Fitting a nanobody to a DUF6378 domain-containing protein

How can a binder bury nonpolar surface while satisfying the acidic and basic side chains that lie right beside it? This is the problem posed by a largely helical site on the target, a DUF6378 domain-containing protein.

Target sequence: MSGETMLRHAASVVAERRKIYGEPAAAMAVVARRWSITLGRPITPAEVVLCLIDLKLARLGHDPKHQDSILDIAGYAAVLQEVGR

Starting nanobody: EVQLVESGGGLVQPGGSLRLSCAASGFEIELYNMYWVRQAPGKGLEWVSEIAYYSGSTKYPQSVRGRFTISRDNAKNTLYLQMNSLRPEDTAVYYCAKHEPGSWFSDFSGGPLVRGQGTLVTVSS

Predicted complex (target, then binder):
């Protein structure tokens, strides 16, 4: 399977989610506030996205060829770029 | 704005064939896993085929393997199900489907299935 096809799919999902759920930065900021309360220290939106990527890396440690986790990392990398803007 | 419109259903005798079509709009069919599912009268939804976006590979349950073939025409943004050697048990409303995108916290590949209105296939003598 082409890496280009995977990236195009990830881009399509990002666009569709933005339309339905609004900007990803806003969603990650909400979770960052909740996690700051839970963990008792400031958590940034970028840290939220990095933790979501970590979940996918843990799955890939078990099965390095798991295509859905590879796709999720590509999608969350795009989200990470947007929260850093 | 995502729309899936199934067609091609009808009445057919056992052993006959039908080809179902699903015209998709609002997304590029080549970029998504696509499915056919069916619902027999009084029963729940049953998966009958899948075509994977990243490999084009196809999957079928044992009940239809060798008889049904999923395919797509990316230029026409259309999904197909070729059904051969039809049996009375294949009588159902057939739907094409794709995953809705889940929230920003959900897997990018997963989500609830969205389907069209369906097309009725009746296999009867």
């Amino acid at each position: 399977m082409s890496g280009e096809t995977m990236l195009r799919h990830a881009a399509s999902v990002v666009a569709e989610r933005r339309k339905i759920y609004g900007e990803p930065a806003a969603a990650m900021a909400v979770v960052a506030r909740r996690w700051s309360i839970t963990l008792g220290r400031p958590i940034t939106p970028a840290e939220v996205v990095l933790c979501l990527i970590d979940l996918k890396l843990a799955r890939l440690g078990h099965d390095p060829k798991h295509q859905d986790s590879i796709l999720d990392i590509a999608g969350y990398a795009a989200v990470l770029q947007e929260v850093g803007r | 704005e995502v729309q899936l419109v199934e067609s091609g259903g009808g009445l057919v005798q056992p052993g006959g064939s039908l080809r179902l079509s699903c015209a998709a709009s609002g997304f590029e069919i080549e970029l998504y896993n696509m499915y056919w599912v069916r619902q027999a009268p009084g029963k729940g939804l049953e998966w009958v085929s899948e075509i994977a976006y990243y490999s084009g590979s196809t999957k079928y349950p044992q009940s239809v393997r060798g008889r049904f073939t999923i395919s797509r025409d990316n230029a026409k943004n259309t999904l197909y199900l070729q059904m051969n050697s039809l049996r009375p048990e294949d009588t159902a409303v057939y739907y094409c489907a794709k995953h809705e995108p889940g929230s920003w916290f959900s897997d990018f590949s997963g989500g609830p299935l969205v389907r069209g209105q369906g097309t009725l296939v009746t296999v009867s003598s």

Every structure here is predicted, and every binding outcome is computed from those models rather than measured. Residues are numbered sequentially along each chain, not by an antibody scheme. Each design is compared with the reference, the best design up to that point.

1. What do Tyr54Ala in CDR2 and Asp107Pro in CDR3 do together? Predicted affinity increases, and this design becomes the reference. Tyr54 lies against target Met1 and Gln67, whereas alanine only grazes Thr5. Proline gives up a salt bridge to target Lys56 and a backbone hydrogen bond to Arg17, but removes a negative charge near Asp72. Nearby, binder Pro101 gains a hydrogen bond to target Tyr21, and binder Phe105 reaches target Leu52. Neither substitution can be credited alone.

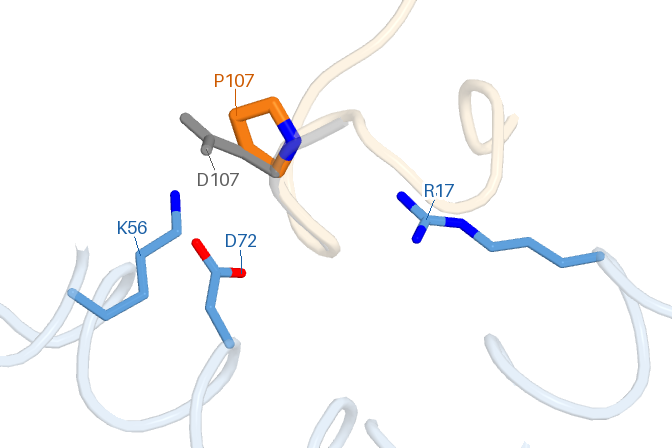
Asp107Pro, with the old side chain in gray, the new one in orange, and target Arg17, Lys56 and Asp72 in blue. The close-ups each come from a single predicted structure, whose polar contacts are dashed; the text goes by what most predictions agree on, which may be fewer bonds.

2. How does Trp104Leu in CDR3 fare? It is predicted to bind more weakly and is dropped. Tryptophan nestles among target Val14, Arg17, Arg18, Pro24, Ala27 and Val79 and hydrogen-bonds to the Gly22 backbone. The variant cannot be placed reliably, but leucine's smaller surface and lack of a side-chain donor are plausible causes.

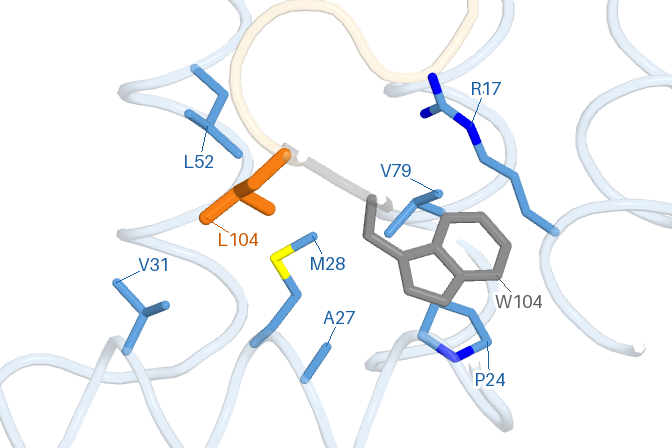
Trp104Leu overlaid on the earlier pose, with target residues including Arg17, Pro24, Ala27 and Val79.

3. What follows from pairing Gly102Thr with Pro107Asp in CDR3? Predicted affinity decreases, so the reference stands. The Gly102 backbone hydrogen-bonds to target Arg17, which Pro107 only brushes. A branched threonine might distort the loop, though the uncertain model leaves either substitution suspect.

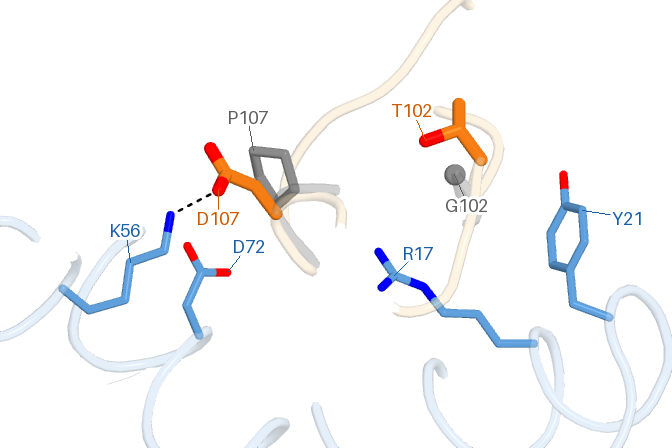
Gly102Thr and Pro107Asp with target Arg17, Tyr21, Lys56 and Asp72.

4. Does Ala52Lys in CDR2 make a difference? Predicted affinity is about the same, and alanine stays. Neither residue touches the target consistently, which may explain the tolerance, although binder Phe108 loses its contacts with target Asp72.

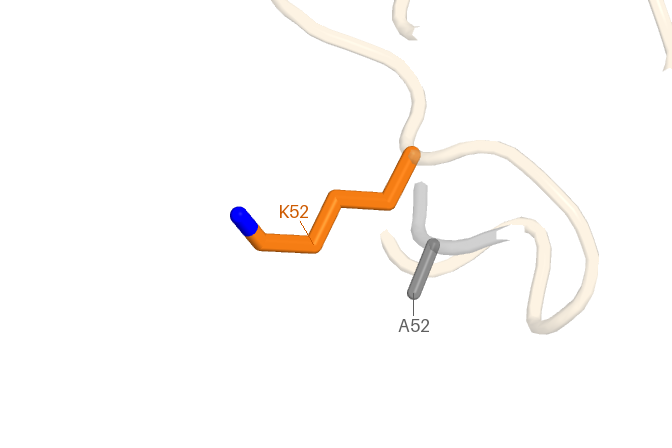
Ala52Lys, with no target residue near enough to draw.

5. What about Gly102Ala with Phe108Leu, both in CDR3? The design is predicted to bind far more weakly and is set aside. In the reference, Gly102 bonds to target Arg17, while Phe108 rests on target Val13, Leu71 and Asp72. No dependable pose emerges, so restricted loop geometry and lost aromatic packing both remain possible reasons.

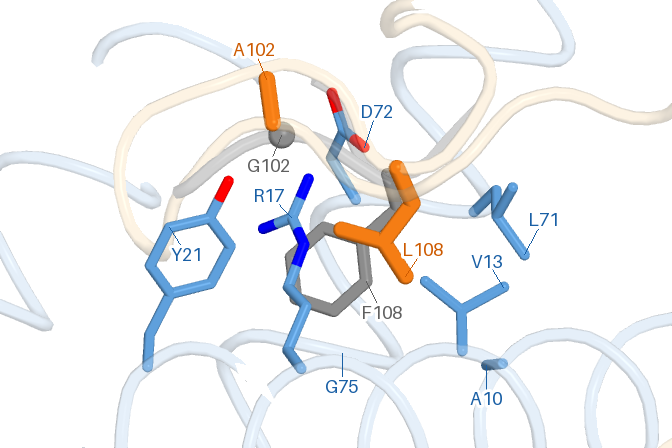
Gly102Ala and Phe108Leu with target residues including Val13, Arg17, Leu71 and Asp72.

6. How does CDR3 take Trp104Met and Ser109Val? Predicted affinity decreases sharply, and neither is kept. The new contacts are uncertain. Flexible methionine probably cannot reproduce tryptophan's broad, flat packing, and valine lacks the hydroxyl that links Ser109 to target Asp68.

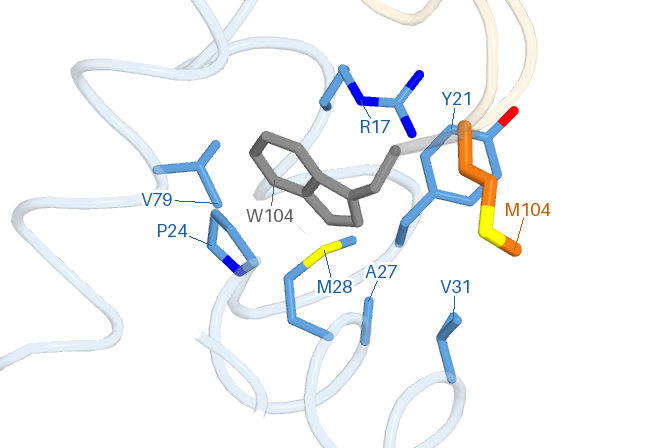
Trp104Met with target residues including Arg17, Pro24, Ala27 and Val79.

7. What happens with Tyr32Arg in CDR1 and Ser55Asp in CDR2? The pair is predicted to bind more tightly, giving a new reference. Arginine preserves tyrosine's hydrogen bond to target Ser12 and its packing against Val13, gives up His9, and adds a bond to the Ser12 backbone and a salt bridge to Glu16. Elsewhere, binder Glu28 loses its salt bridge to target Arg8. Position 55 has no lasting contact either way, but its new charge could still contribute.

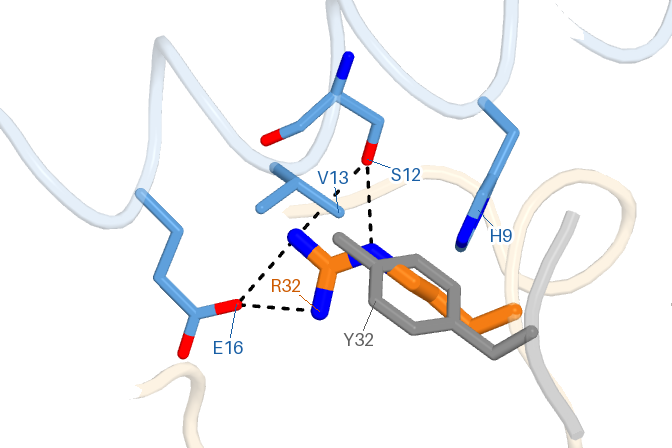
Tyr32Arg with target His9, Ser12, Val13 and Glu16.

8. And Gly26Ala in CDR1 with Trp104Tyr in CDR3? Predicted affinity decreases, and both are discarded. Position 26 skims target Lys19 before and after, while tyrosine holds none of tryptophan's contacts. Binder Arg32 also loses its bonds to target Ser12. The ring replacement seems the likelier cause, although it is not isolated.

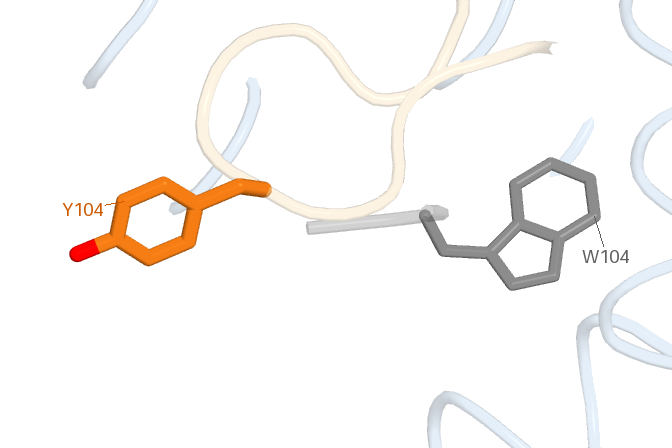
Trp104Tyr, with the old binder overlaid on the new pose and no target residue in drawing range.

9. What comes of Arg32Tyr in CDR1 alongside Glu100Leu in CDR3? Predicted affinity holds roughly level, so the reference is unchanged. Tyrosine trades the salt bridge to target Glu16 for a hydrogen bond and regains His9. Leucine, like Glu100, leans on target Ile20. This cautions against crediting the gain in design 7 to arginine alone.

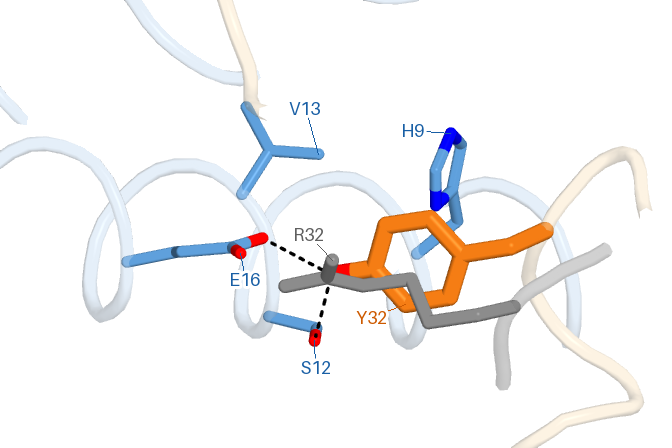
Arg32Tyr with target His9, Ser12, Val13 and Glu16.

10. How does Arg32Leu compare at the same CDR1 position? It is predicted to bind more weakly, and arginine remains. The contacts with target Ser12, Val13 and Glu16 disappear, and binder Glu30 and Leu31 let go of target Arg8. This spot appears to suit a long side chain that donates hydrogen bonds, as arginine and tyrosine both do.

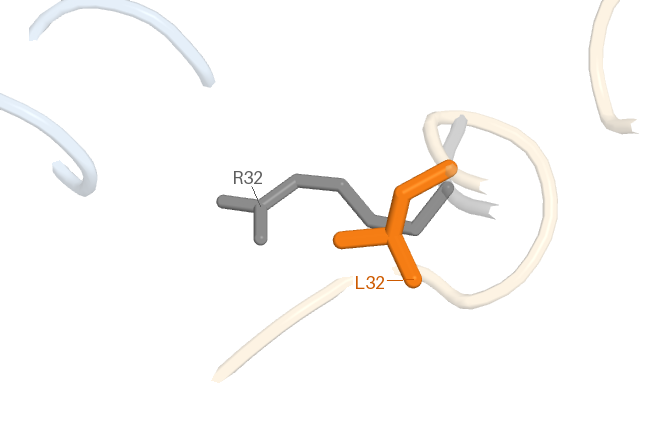
Arg32Leu, with the old binder superimposed on the new pose and no target residue close enough to show.

11. What is the effect of Asn33Asp in CDR1? Predicted affinity increases greatly, making this the reference. Neither residue contacts the target steadily. Elsewhere, the binder's Gly26 backbone bonds to target Lys19, and binder Phe108 meets target Tyr76. These changes do not clearly explain so large a gain, which may reflect loop shape or longer-range electrostatics.

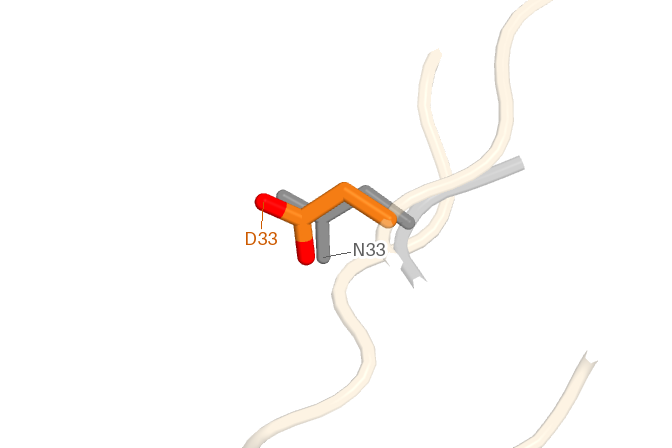
Asn33Asp, with no target residue near enough to draw.

12. What if CDR3 carries Pro107Tyr and Phe108Leu? Predicted affinity decreases, and the pair is dropped. Position 107 retains a backbone bond to target Arg17. Leu108 still touches target Val13 and Leu71 and adds Ala10, but loses phenylalanine's packing against Arg17, Asp72, Gly75 and Tyr76. The smaller footprint is a plausible cause, though Tyr107 may share responsibility.

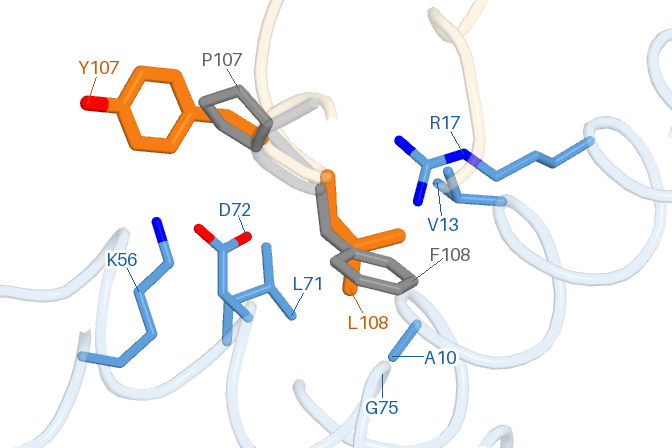
Pro107Tyr and Phe108Leu with target residues including Ala10, Val13, Arg17 and Leu71.

13. How does Pro107Gly fare on its own? Predicted affinity hardly moves, and proline stays. Both residues reach target Arg17 through the backbone, suggesting that the proline ring is dispensable.

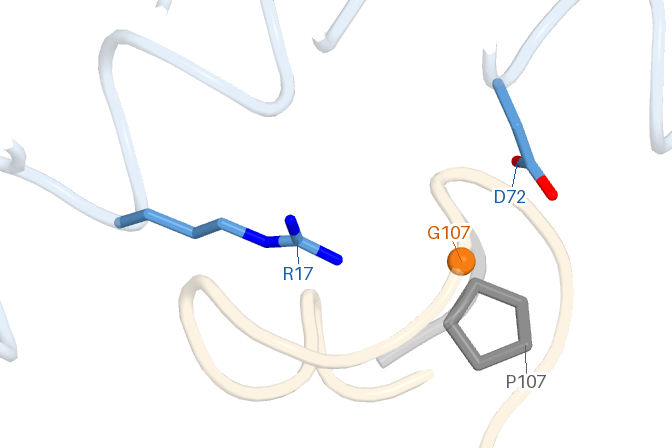
Pro107Gly with target Arg17 and Asp72.

14. Does Ser103Asp in CDR3 matter? The design is predicted to bind more tightly and takes over as the reference. Both residues lie against target Tyr21 and make a backbone bond to Arg17, so the contacts offer no explanation. Attraction to the target's nearby arginines is one possibility.

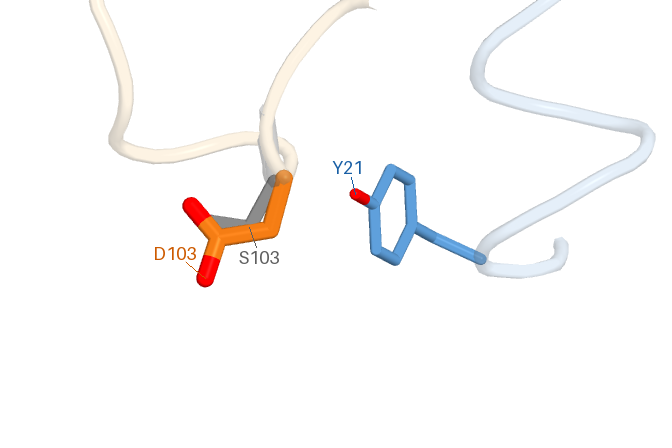
Ser103Asp with target Tyr21.

15. What does Trp104Phe do in CDR3? Predicted affinity decreases steeply, so tryptophan is retained. Phenylalanine keeps the backbone bond to target Tyr76, but loses the bond to Gly22 and packs only against Met28. Binder Phe105 also comes away from target Ala27, Met28 and Val31. Aromatic character alone seems insufficient without the indole's size or NH group.

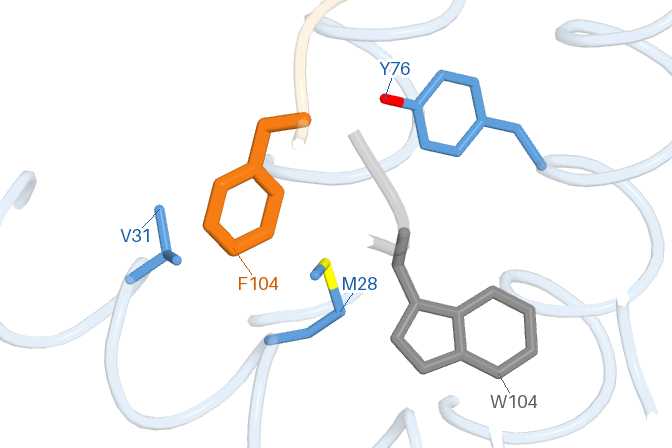
Trp104Phe with target Met28, Val31 and Tyr76, the old binder overlaid on the new pose.

16. What happens when Pro107Asp is made alone? Predicted affinity is essentially unchanged, and the reference stands. Aspartate keeps the backbone bond to target Arg17 and forms a salt bridge with Lys56, but sits near the like-charged Asp72, so the effects may cancel. This hints that Tyr54Ala and Gly102Thr drive designs 1 and 3, although the backgrounds differ.

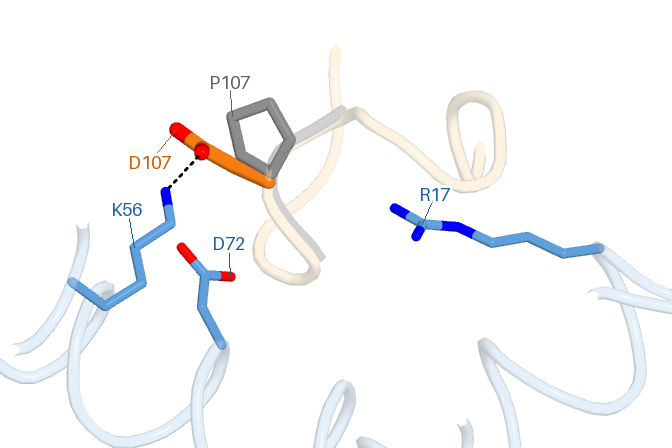
Pro107Asp with target Arg17, Lys56 and Asp72.

17. How does CDR1 take Leu31Trp? Predicted affinity increases, and the substitution joins the reference. Tryptophan keeps the packing against target Arg8 and the backbone bond to His9, while exchanging Ser12 for Thr5. Its broad ring may cover this helix better, outweighing the lost salt bridge between binder Glu30 and target Arg8.

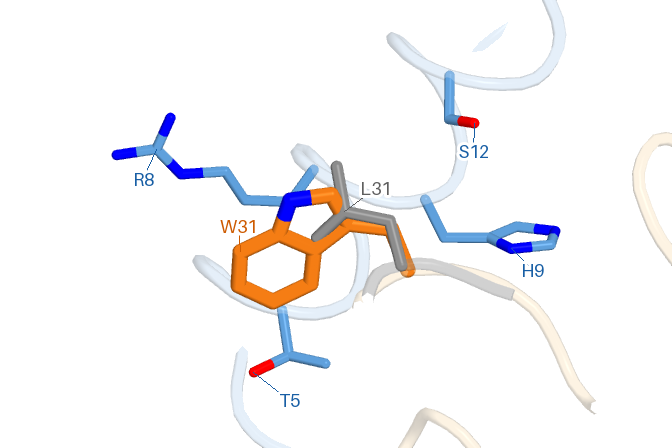
Leu31Trp with target Thr5, Arg8, His9 and Ser12.

18. What of Glu100Leu by itself in CDR3? The design is predicted to bind more weakly and is not kept. Glutamate has no stable contact in this reference, and leucine merely grazes target Ile20. Binder Pro101 shifts its backbone bond from target Arg17 to Tyr21, and binder Phe108 loses one to target His9. The loop adjustment or the lost charge could be responsible.

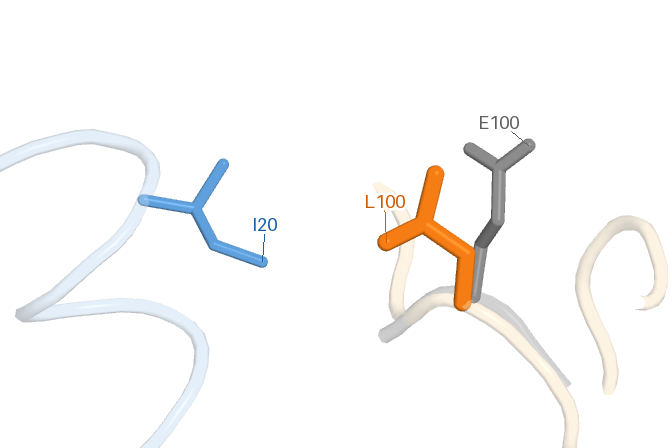
Glu100Leu with target Ile20.

19. What does Phe27Arg bring to CDR1? Predicted affinity decreases greatly, and phenylalanine stays. Its light touch on target Glu16 vanishes, and binder Val2, Gly26 and Trp31 lose contact with target Glu16, Lys19 and Thr5, respectively. Such scattered losses suggest that Phe27 supports the loop from within.

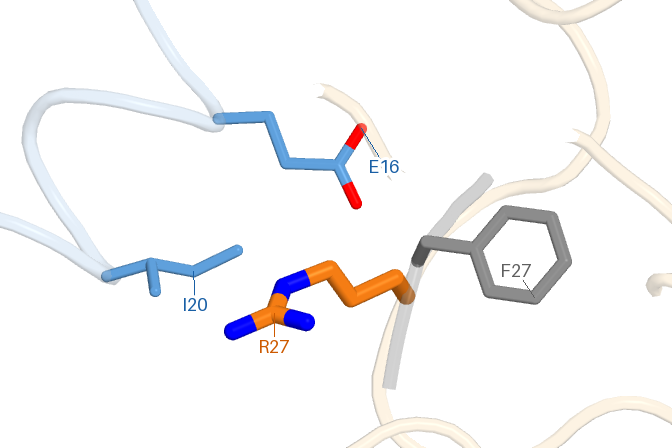
Phe27Arg with target Glu16 and Ile20, the old binder superimposed on the new pose.

Design 17 is the best overall and is predicted to bind far more tightly than the starting nanobody. It carries Leu31Trp, Tyr32Arg, Asn33Asp, Tyr54Ala, Ser55Asp, Ser103Asp and Asp107Pro, and its interface is modelled with confidence.

Final sequence: EVQLVESGGGLVQPGGSLRLSCAASGFEIEWRDMYWVRQAPGKGLEWVSEIAYADGSTKYPQSVRGRFTISRDNAKNTLYLQMNSLRPEDTAVYYCAKHEPGDWFSPFSGGPLVRGQGTLVTVSS

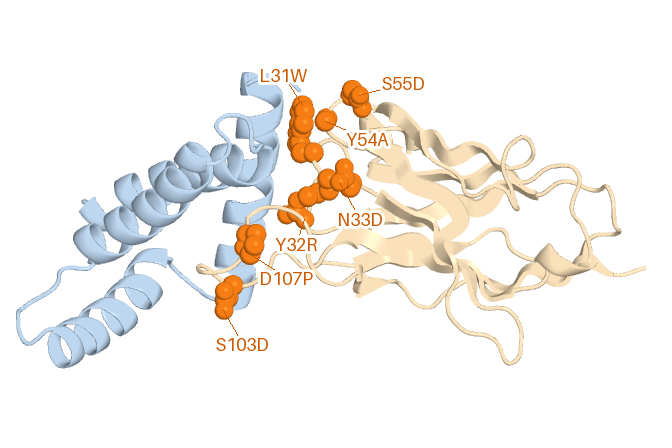
The whole final complex, with the target in pale blue, the binder in pale orange and the substituted side chains as orange spheres.

What, then, does this target want from a binder? The predictions favor an aromatic CDR3, with Trp104 among target Val14, Pro24, Ala27 and Val79, binder Phe105 against target Met28, Val31 and Leu52, and binder Phe108 across target Val13, Leu71 and Tyr76. The loop's backbone surrounds target Arg17 with hydrogen bonds. In CDR1 they favor phenylalanine at 27, tryptophan at 31, and arginine or tyrosine at 32 to meet target Ser12 and Glu16. Acidic side chains are preferred at binder positions 33, 103 and probably 100, even without salt bridges, while 52 and 107 tolerate the single substitutions tried.

The predictions argue against replacing binder Trp104, even with another aromatic residue, and against arginine at 27 or leucine at 32. Binder Gly102, Phe108 and Ser109 also look worth preserving, though that evidence comes only from paired substitutions.